Client: The target is the (S)-ureidoglycine aminohydrolase cupin domain-containing protein from Actinomycetes: MAFEILSGLDTRMPAAQPKPTSVDGQVESSVSIPGLRTGEVGLWECDEGTFTADRSTFAEVCYIIAGEAVIATDGASDDMAVSAGSLFVLPRGWRGTWTIREPVRKAFVLISDESPA

The starting antibody Fv, numbered sequentially along its heavy chain (HC) and light chain (LC), is: VH: EVQLQESGPSLVKPSQTLSLTCSVTGDSIALQVLSWIRKFPGNKLEYMGYIKYDGDTGYHPSLKSRISITRDTSKNQYYLQLNSVTTEDTATYYCARRGLPYWGQGTSVTVSS VL: DIVLTQSPATLSVTPGDSVSLSCRASQSVSYALHWYQQKSHESPRLLIKYADKLESGIPSRFSGSGSGTDFTLSINSVETEDFGMYFCQQGRTELFTFGGGTKLEIK

Modelled complex:
Amino acid sequence: MAFEILSGLDTRMPAAQPKPTSVDGQVESSVSIPGLRTGEVGLWECDEGTFTADRSTFAEVCYIIAGEAVIATDGASDDMAVSAGSLFVLPRGWRGTWTIREPVRKAFVLISDESPA
Amino acid sequence: EVQLQESGPSLVKPSQTLSLTCSVTGDSIALQVLSWIRKFPGNKLEYMGYIKYDGDTGYHPSLKSRISITRDTSKNQYYLQLNSVTTEDTATYYCARRGLPYWGQGTSVTVSS
Amino acid sequence: DIVLTQSPATLSVTPGDSVSLSCRASQSVSYALHWYQQKSHESPRLLIKYADKLESGIPSRFSGSGSGTDFTLSINSVETEDFGMYFCQQGRTELFTFGGGTKLEIK
Repeated sequence: MAFEILSGLDTRMPAAQPKPTSVDGQVESSVSIPGLRTGEVGLWECDEGTFTADRSTFAEVCYIIAGEAVIATDGASDDMAVSAGSLFVLPRGWRGTWTIREPVRKAFVLISDESPA
Repeated sequence: EVQLQESGPSLVKPSQTLSLTCSVTGDSIALQVLSWIRKFPGNKLEYMGYIKYDGDTGYHPSLKSRISITRDTSKNQYYLQLNSVTTEDTATYYCARRGLPYWGQGTSVTVSS
Repeated sequence: DIVLTQSPATLSVTPGDSVSLSCRASQSVSYALHWYQQKSHESPRLLIKYADKLESGIPSRFSGSGSGTDFTLSINSVETEDFGMYFCQQGRTELFTFGGGTKLEIK
């Protein structure tokens, strides 16, 4: 049984496409590792700008490889700054806004089925 | 280098339609988001609206009934149409691409009999 | 609809003075607040993006601060080429809005 490796630092990302929720006309690119039946794991890149994000139906584990962003949760008073080395979870049900202030490369894991028992 | 250049009439009569073109050179508009903005006498800026790469538009509420923003990717151009103009529409009109630090040079439009 | 209120409307200074321009938002825009300069007979150009990031090619005497609803543009030691209009713009929502502007003029 084979597996695939992505280099967080060196993987050449696919051609960027418009990010649908971007306020600023940002482009994004992603690539995924096959082998999971449910969920998704991969790398993501996005340039500077503001976009909205919705995790109403899944959670996302994020590890920032490069770049800088500020994440504002809907209804919360505090923004959360993230940069290279930040590890965090956007839990299922989360909604908010990213403001990318330096182009971001991120490793991510999407967890779409989280039935606790 | 990306360049934006507005063009169109400098004088329009009241009740007519103002039509402006934004010509883009140096990059394709296929994936861009463009804004139209105007500056009134007295140096007040108004964000008129935008058009996205998928054709989706949004307009300032005070203009919704009479504004249209369109594009033609084969000509690399954007268009502004403002119907039923009055003297209050006298302004300098700019196109600006989201993500660029500079705007077009602007085109001055006077609405007068 | 997010209203941006700039103050003062006019600021008269002598070259070499240091100044601060205020922009206040009617609701939080987080860090999505940008500052533009417009000199006479020129198009606006970006000075500061995302509250405090200096745009490439802009002199370091310009700086920005703030987040949420209260923002400041600072100019350390104003130079003669700095006179003109300054606008803040919010980029939090798809329909952008501008402040009313601050005119920086020679005393």

Consultant: Every structure and binding effect here is a computed prediction, not a measurement.

Client: Does a variant with HC L31N and HC G55E retain, exceed or fall short of the starting design's binding?

Consultant: It is predicted to exceed it and becomes the current lead. Asn31 in CDR-H1 rests against target Pro18, as leucine did, while position 55 in CDR-H2 makes no lasting target contact with either residue. These contacts don't explain the gain, and neither substitution can take sole credit.

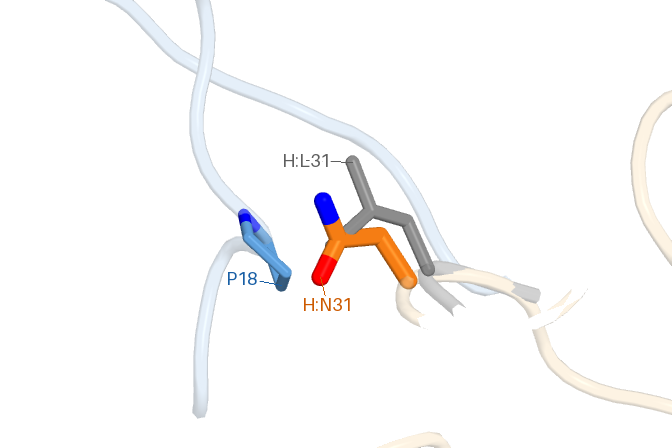
HC L31N beside target Pro18, with the old side chain gray, the new one orange and target residues blue. These views use one predicted model apiece and draw its polar contacts as dashes; the text counts only contacts that most of the models share.

Client: What do HC N31L and LC Y50S do to complex formation?

Consultant: They are predicted to disfavour it strongly. LC Tyr50 in CDR-L2 lies against target Glu48, Gly49, Thr99 and Arg101 and hydrogen bonds to the Gly49 backbone. Serine bonds to target Asp24 and Thr50 instead. The binder shifts, and HC Leu31 loses target Pro18. Since the starting design accommodates that leucine, the missing ring is the likelier cause.

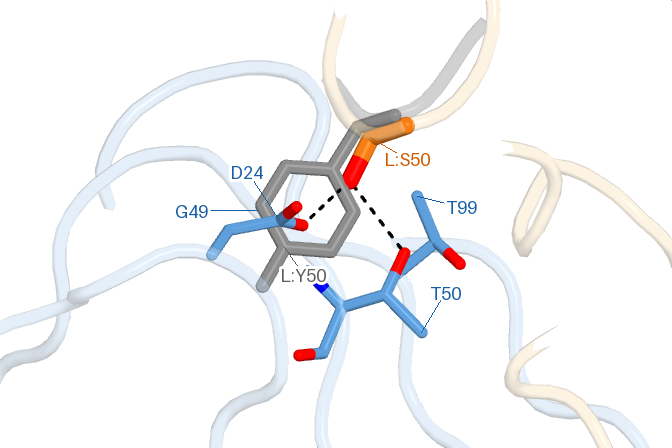
LC Y50S with target Asp24, Gly49, Thr50 and Thr99, the old binder overlaid on the new pose.

Client: Is LC S30D favourable or unfavourable for binding?

Consultant: Very unfavourable, by prediction. Ser30 in CDR-L1 hydrogen bonds to target Asp79, and with aspartate there the binder has no reliable placement. Putting one carboxylate beside another probably turns an attraction into repulsion.

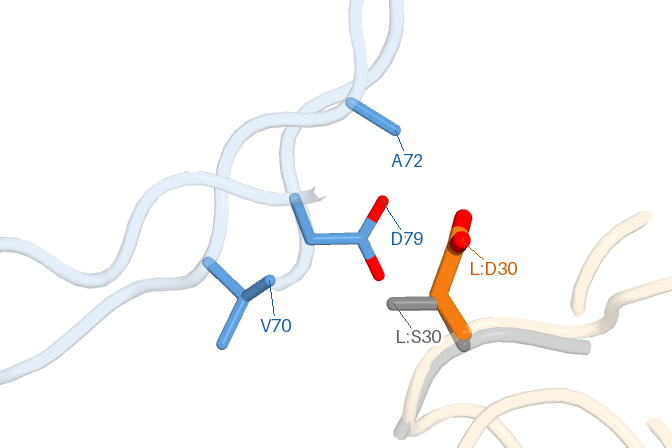
LC S30D near target Val70, Ala72 and Asp79.

Client: True or false: LC A32Y with LC K53E would boost affinity.

Consultant: False; predicted affinity drops sharply, and no convincing complex emerges. LC Lys53 in CDR-L2 forms salt bridges with target Glu68 and Glu102, which glutamate would be expected to repel. LC Ala32 in CDR-L1 just grazes target Thr50 and Thr99, where tyrosine may not fit. Either could be responsible.

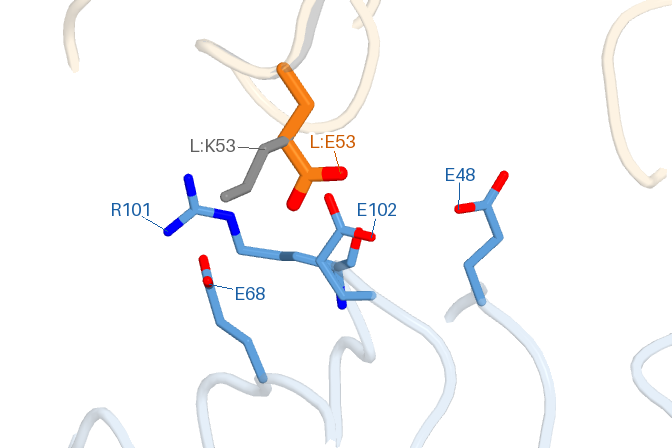
LC K53E overlaid on the earlier pose, with target Glu48, Glu68, Arg101 and Glu102.

Client: How does LC S30A compare with the current lead?

Consultant: Its predicted binding falls far short. Alanine hardly reaches target Asp79 and cannot hydrogen bond to it, and LC Arg92 also loses contact with target Thr97. Alanine adds no charge, so the serine hydroxyl itself seems to matter.

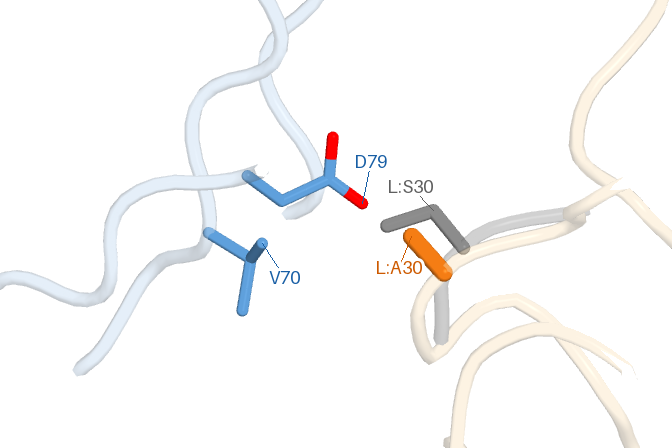
LC S30A near target Val70 and Asp79.

Client: What is the effect of LC G91W on complex formation?

Consultant: It is predicted to be heavily disfavoured. Gly91 in CDR-L3 brushes target Val23, Asp24 and Thr50, whereas the tryptophan variant finds no dependable pose. There is probably too little room for an indole ring.

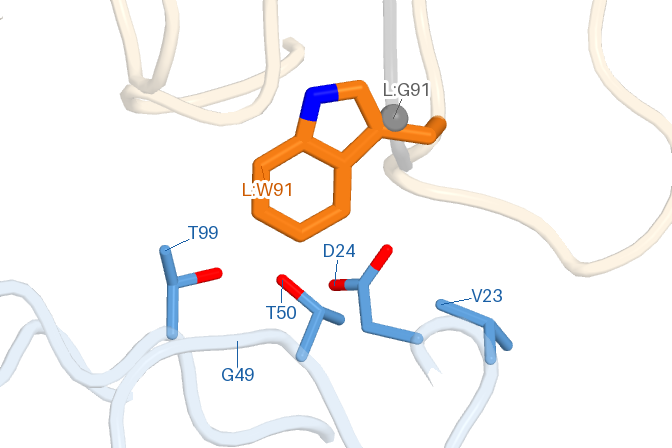
LC G91W among target Val23, Asp24, Gly49, Thr50 and Thr99.

Client: Is HC V33Y favourable or unfavourable?

Consultant: Favourable in the prediction, so it becomes the current lead. Val33 in CDR-H1 contacts only target Gly25. Tyrosine stretches along Val23, Asp24 and Gly25 of that loop and hydrogen bonds to the Ser22 backbone. This fuller engagement plausibly outweighs the loss of HC Lys52's hydrogen bond to the target Pro20 backbone.

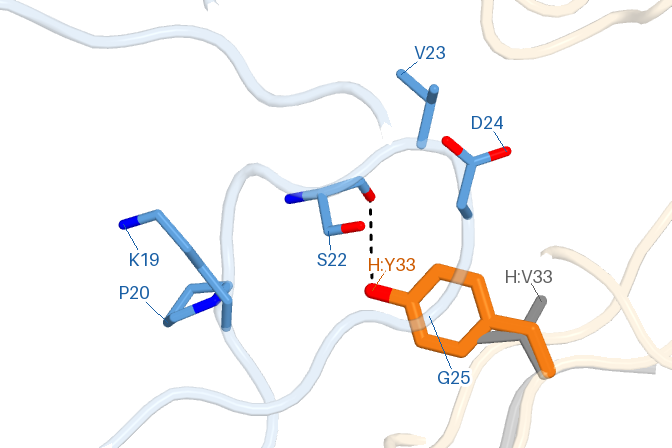
HC V33Y beside target Lys19, Pro20 and the loop from Ser22 to Gly25.

Client: True or false: HC G99D with LC Y50L would raise affinity.

Consultant: False; modelled affinity falls steeply. LC Leu50 keeps target Glu48 but gives up tyrosine's contacts with Gly49, Thr99 and Arg101, and LC Lys53 loses its salt bridge to target Glu68. In CDR-H3, HC Gly99 skims target Asp24, while aspartate makes no lasting contact and may be repelled. The effects can't be separated, but leucine looks a poor stand-in for the ring.

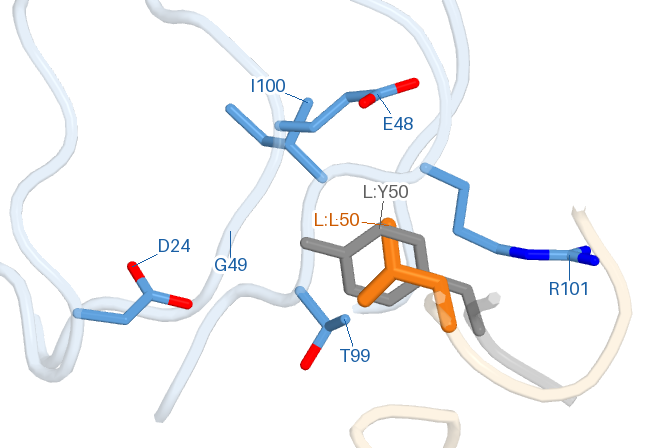
LC Y50L with target Asp24, Glu48, Gly49, Thr99, Ile100 and Arg101.

Client: Does HC Y33D with LC R92W retain, exceed or fall short of the current lead's binding?

Consultant: It is predicted to exceed it, and both substitutions carry forward. In CDR-L3, LC Arg92 contacts only target Thr97, while tryptophan covers Thr50, Ala72 and Thr97, small side chains that suit a broad ring. HC Asp33 covers less of the target loop than tyrosine but hydrogen bonds to the Gly25 backbone. HC Lys52 regains its bond to target Pro20, and LC Phe96 settles against target Asp24. Either substitution, or both, may supply the gain.

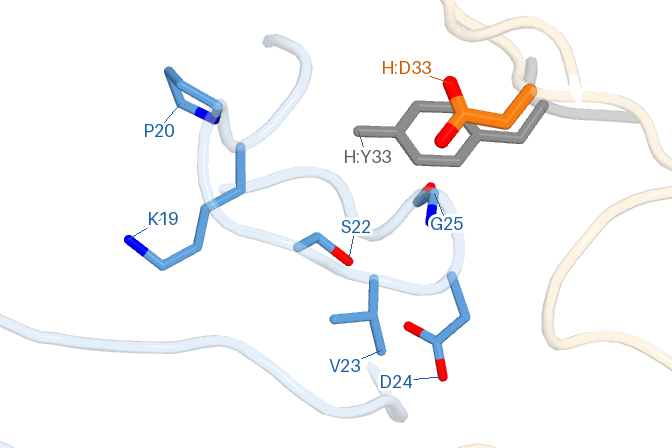
HC Y33D beside target Lys19, Pro20 and the loop from Ser22 to Gly25.

Client: How do HC Y53W and LC Y31F affect complex formation?

Consultant: They are predicted to disfavour it greatly, leaving the pose uncertain. HC Tyr53 in CDR-H2 lies on target Pro18 and Pro20, and LC Tyr31 in CDR-L1 on target Val70 and Arg101. Both stay aromatic, so the larger ring or the missing hydroxyl may be at fault.

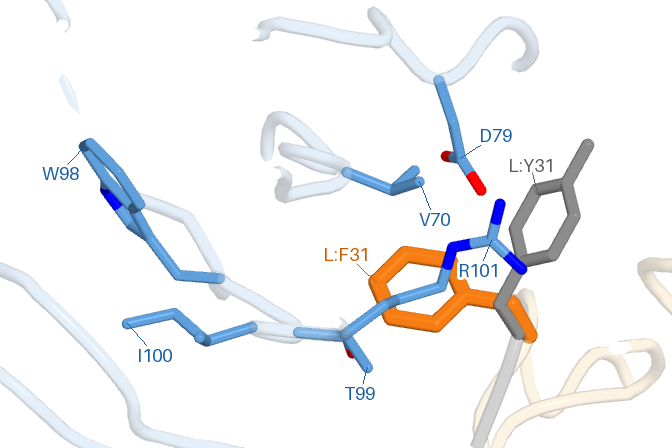
LC Y31F overlaid on the earlier pose, near target Val70, Asp79, Thr99 and Arg101.

Client: Is LC K53Q favourable or unfavourable?

Consultant: Strongly unfavourable, as modelled, with no trustworthy pose. Glutamine is long and polar but cannot form lysine's salt bridges to target Glu68 and Glu102. The positive charge appears important, even with target Arg101 close by.

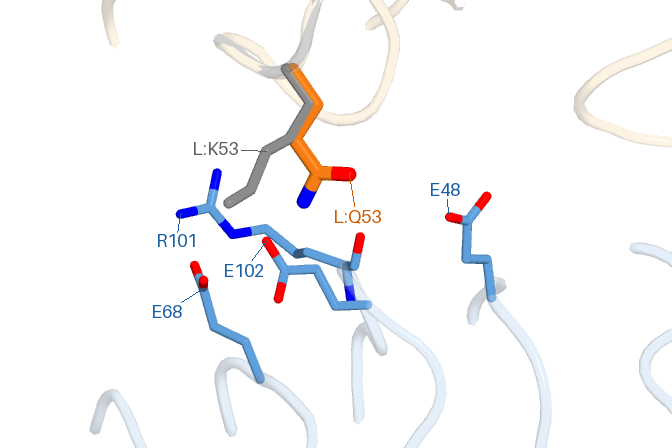
LC K53Q overlaid on the earlier pose, with target Glu48, Glu68, Arg101 and Glu102.

Client: True or false: HC Y53F with LC T93Y would improve affinity.

Consultant: False; computed affinity is much lower. HC Phe53 still lies on target Pro18 and Pro20, and LC Tyr93 in CDR-L3 only grazes target Val23, as threonine does. The contacts leave this loss unexplained.

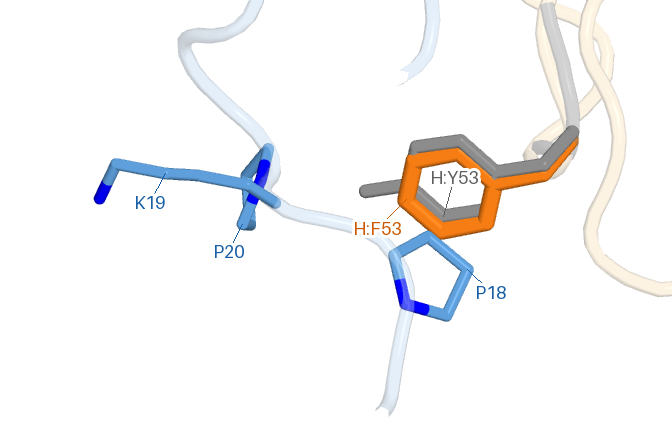
HC Y53F beside target Pro18, Lys19 and Pro20.

Client: Does LC Y31N with LC F96L match, beat or trail the current lead?

Consultant: It trails far behind in predicted binding, without a credible placement. LC Tyr31 covers target Val70 and Arg101, and LC Phe96 in CDR-L3 covers target Val23 and Asp24. Smaller side chains probably leave these surfaces poorly packed, though their separate effects are unknown.

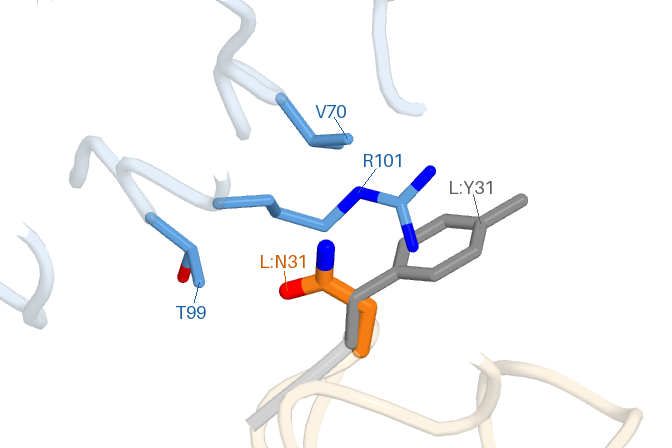
LC Y31N overlaid on the earlier pose, with target Val70, Thr99 and Arg101.

Client: What happens to complex formation with HC Y53R and LC K53T?

Consultant: It is predicted to be severely disfavoured, and the binder's position is unresolved. Arginine removes the HC ring from target Pro18 and Pro20, while threonine removes the LC charge facing target Glu68 and Glu102. Given the glutamine result, the latter could be enough.

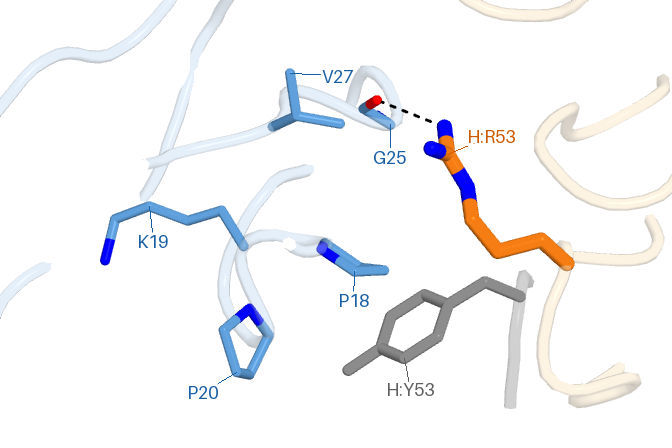
HC Y53R near target Pro18, Lys19, Pro20, Gly25 and Val27.

Client: Are LC S30A and LC Y31W together favourable or unfavourable?

Consultant: Unfavourable, according to the prediction. Trp31 keeps tyrosine's contacts with target Val70 and Arg101, but Ala30 forfeits the hydrogen bond to target Asp79, and LC Tyr50 loses a backbone hydrogen bond to Arg101. The drop is milder than with S30A alone, but the lead has changed since, so tryptophan can't be credited.

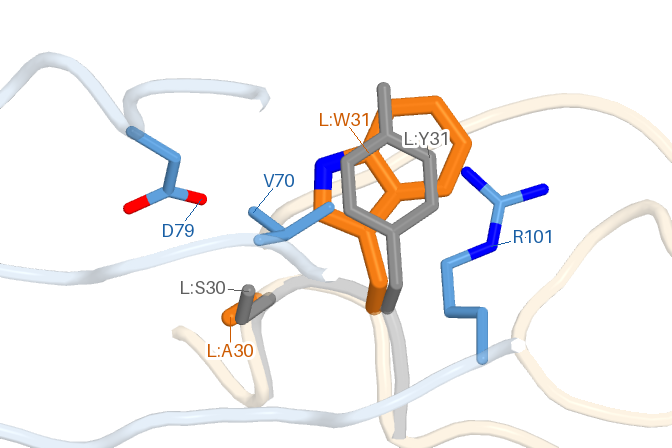
LC Y31W and LC S30A with target Val70, Asp79 and Arg101.

Client: True or false: LC K53L would increase affinity.

Consultant: False; expected affinity plunges, and no well-defined complex forms. Leucine might mimic lysine's hydrocarbon contact with target Arg101, but it offers target Glu68 and Glu102 no charge. Polar and nonpolar replacements both fare badly, which points again to the salt bridges.

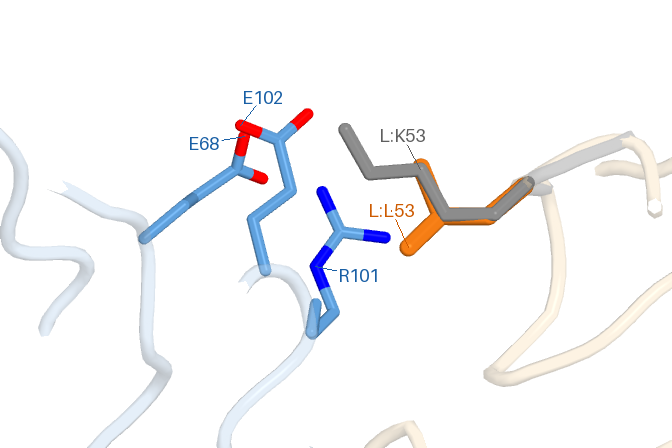
LC K53L overlaid on the earlier pose, with target Glu68, Arg101 and Glu102.

Client: Does LC D52T with LC G91S retain, exceed or fall short of the current lead's binding?

Consultant: It is predicted to roughly retain it, so the lead is unchanged. In CDR-L2, Thr52 replaces aspartate's salt bridge to target Arg101 with a hydrogen bond, while LC Tyr50 loses its backbone bond to that arginine. Ser91 lightly touches target Val23, Asp24 and Thr50, apparently fitting where tryptophan does not.

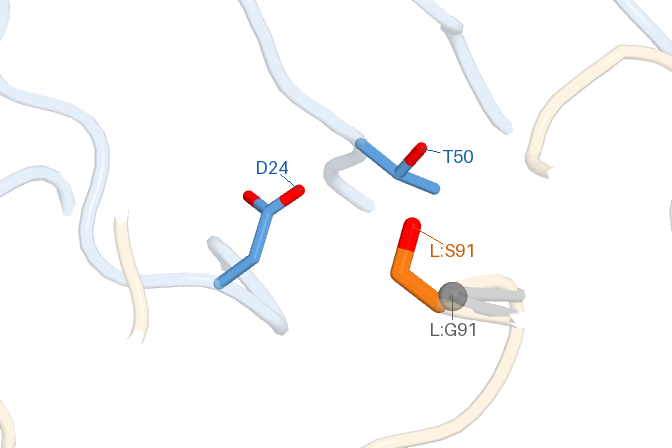
LC G91S near target Asp24 and Thr50.

Client: Which design is best overall?

Consultant: The one with HC L31N, HC V33D, HC G55E and LC R92W relative to the start. It has a confidently modelled interface and far better predicted binding than the starting design.

Its sequence is: VH: EVQLQESGPSLVKPSQTLSLTCSVTGDSIANQDLSWIRKFPGNKLEYMGYIKYDEDTGYHPSLKSRISITRDTSKNQYYLQLNSVTTEDTATYYCARRGLPYWGQGTSVTVSS VL: DIVLTQSPATLSVTPGDSVSLSCRASQSVSYALHWYQQKSHESPRLLIKYADKLESGIPSRFSGSGSGTDFTLSINSVETEDFGMYFCQQGWTELFTFGGGTKLEIK

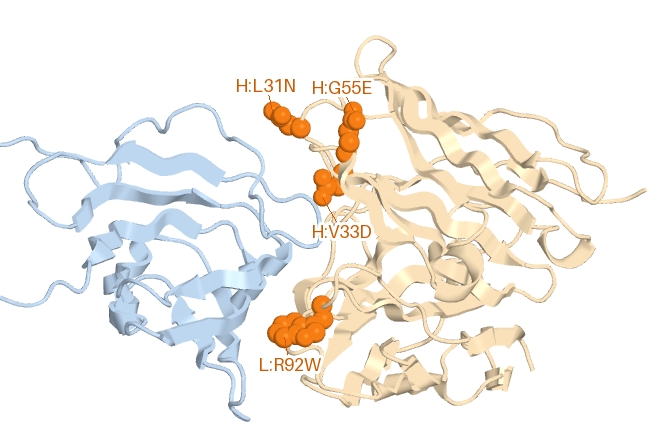
The final complex, with the target pale blue, the binder pale orange and side chains that differ from the start as orange spheres.

Client: What does this target want from a binder?

Consultant: The predictions most clearly favour a positive charge at LC 53, facing target Glu68 and Glu102, and a small hydrogen bond donor at LC 30, facing target Asp79. LC Lys49 pairs with target Glu48, and a polar partner for target Arg101 at LC 52 seems sufficient without a charge.

They also favour aromatic cover, though that evidence comes from paired substitutions: LC Tyr50 and Tyr31 around target Arg101, LC Trp92 over target Thr50, Ala72 and Thr97, LC Phe96 on target Val23 and Asp24, and HC Tyr53 on target Pro18 and Pro20. HC 33 does well with tyrosine or aspartate, each hydrogen bonding to the backbone of the neighbouring target loop, which HC Lys52 and Arg98 also hold.

The predictions argue against neutralising or reversing LC Lys53, putting an acid or alanine at LC 30, adding bulk at LC 91, and trading the interface rings for smaller side chains.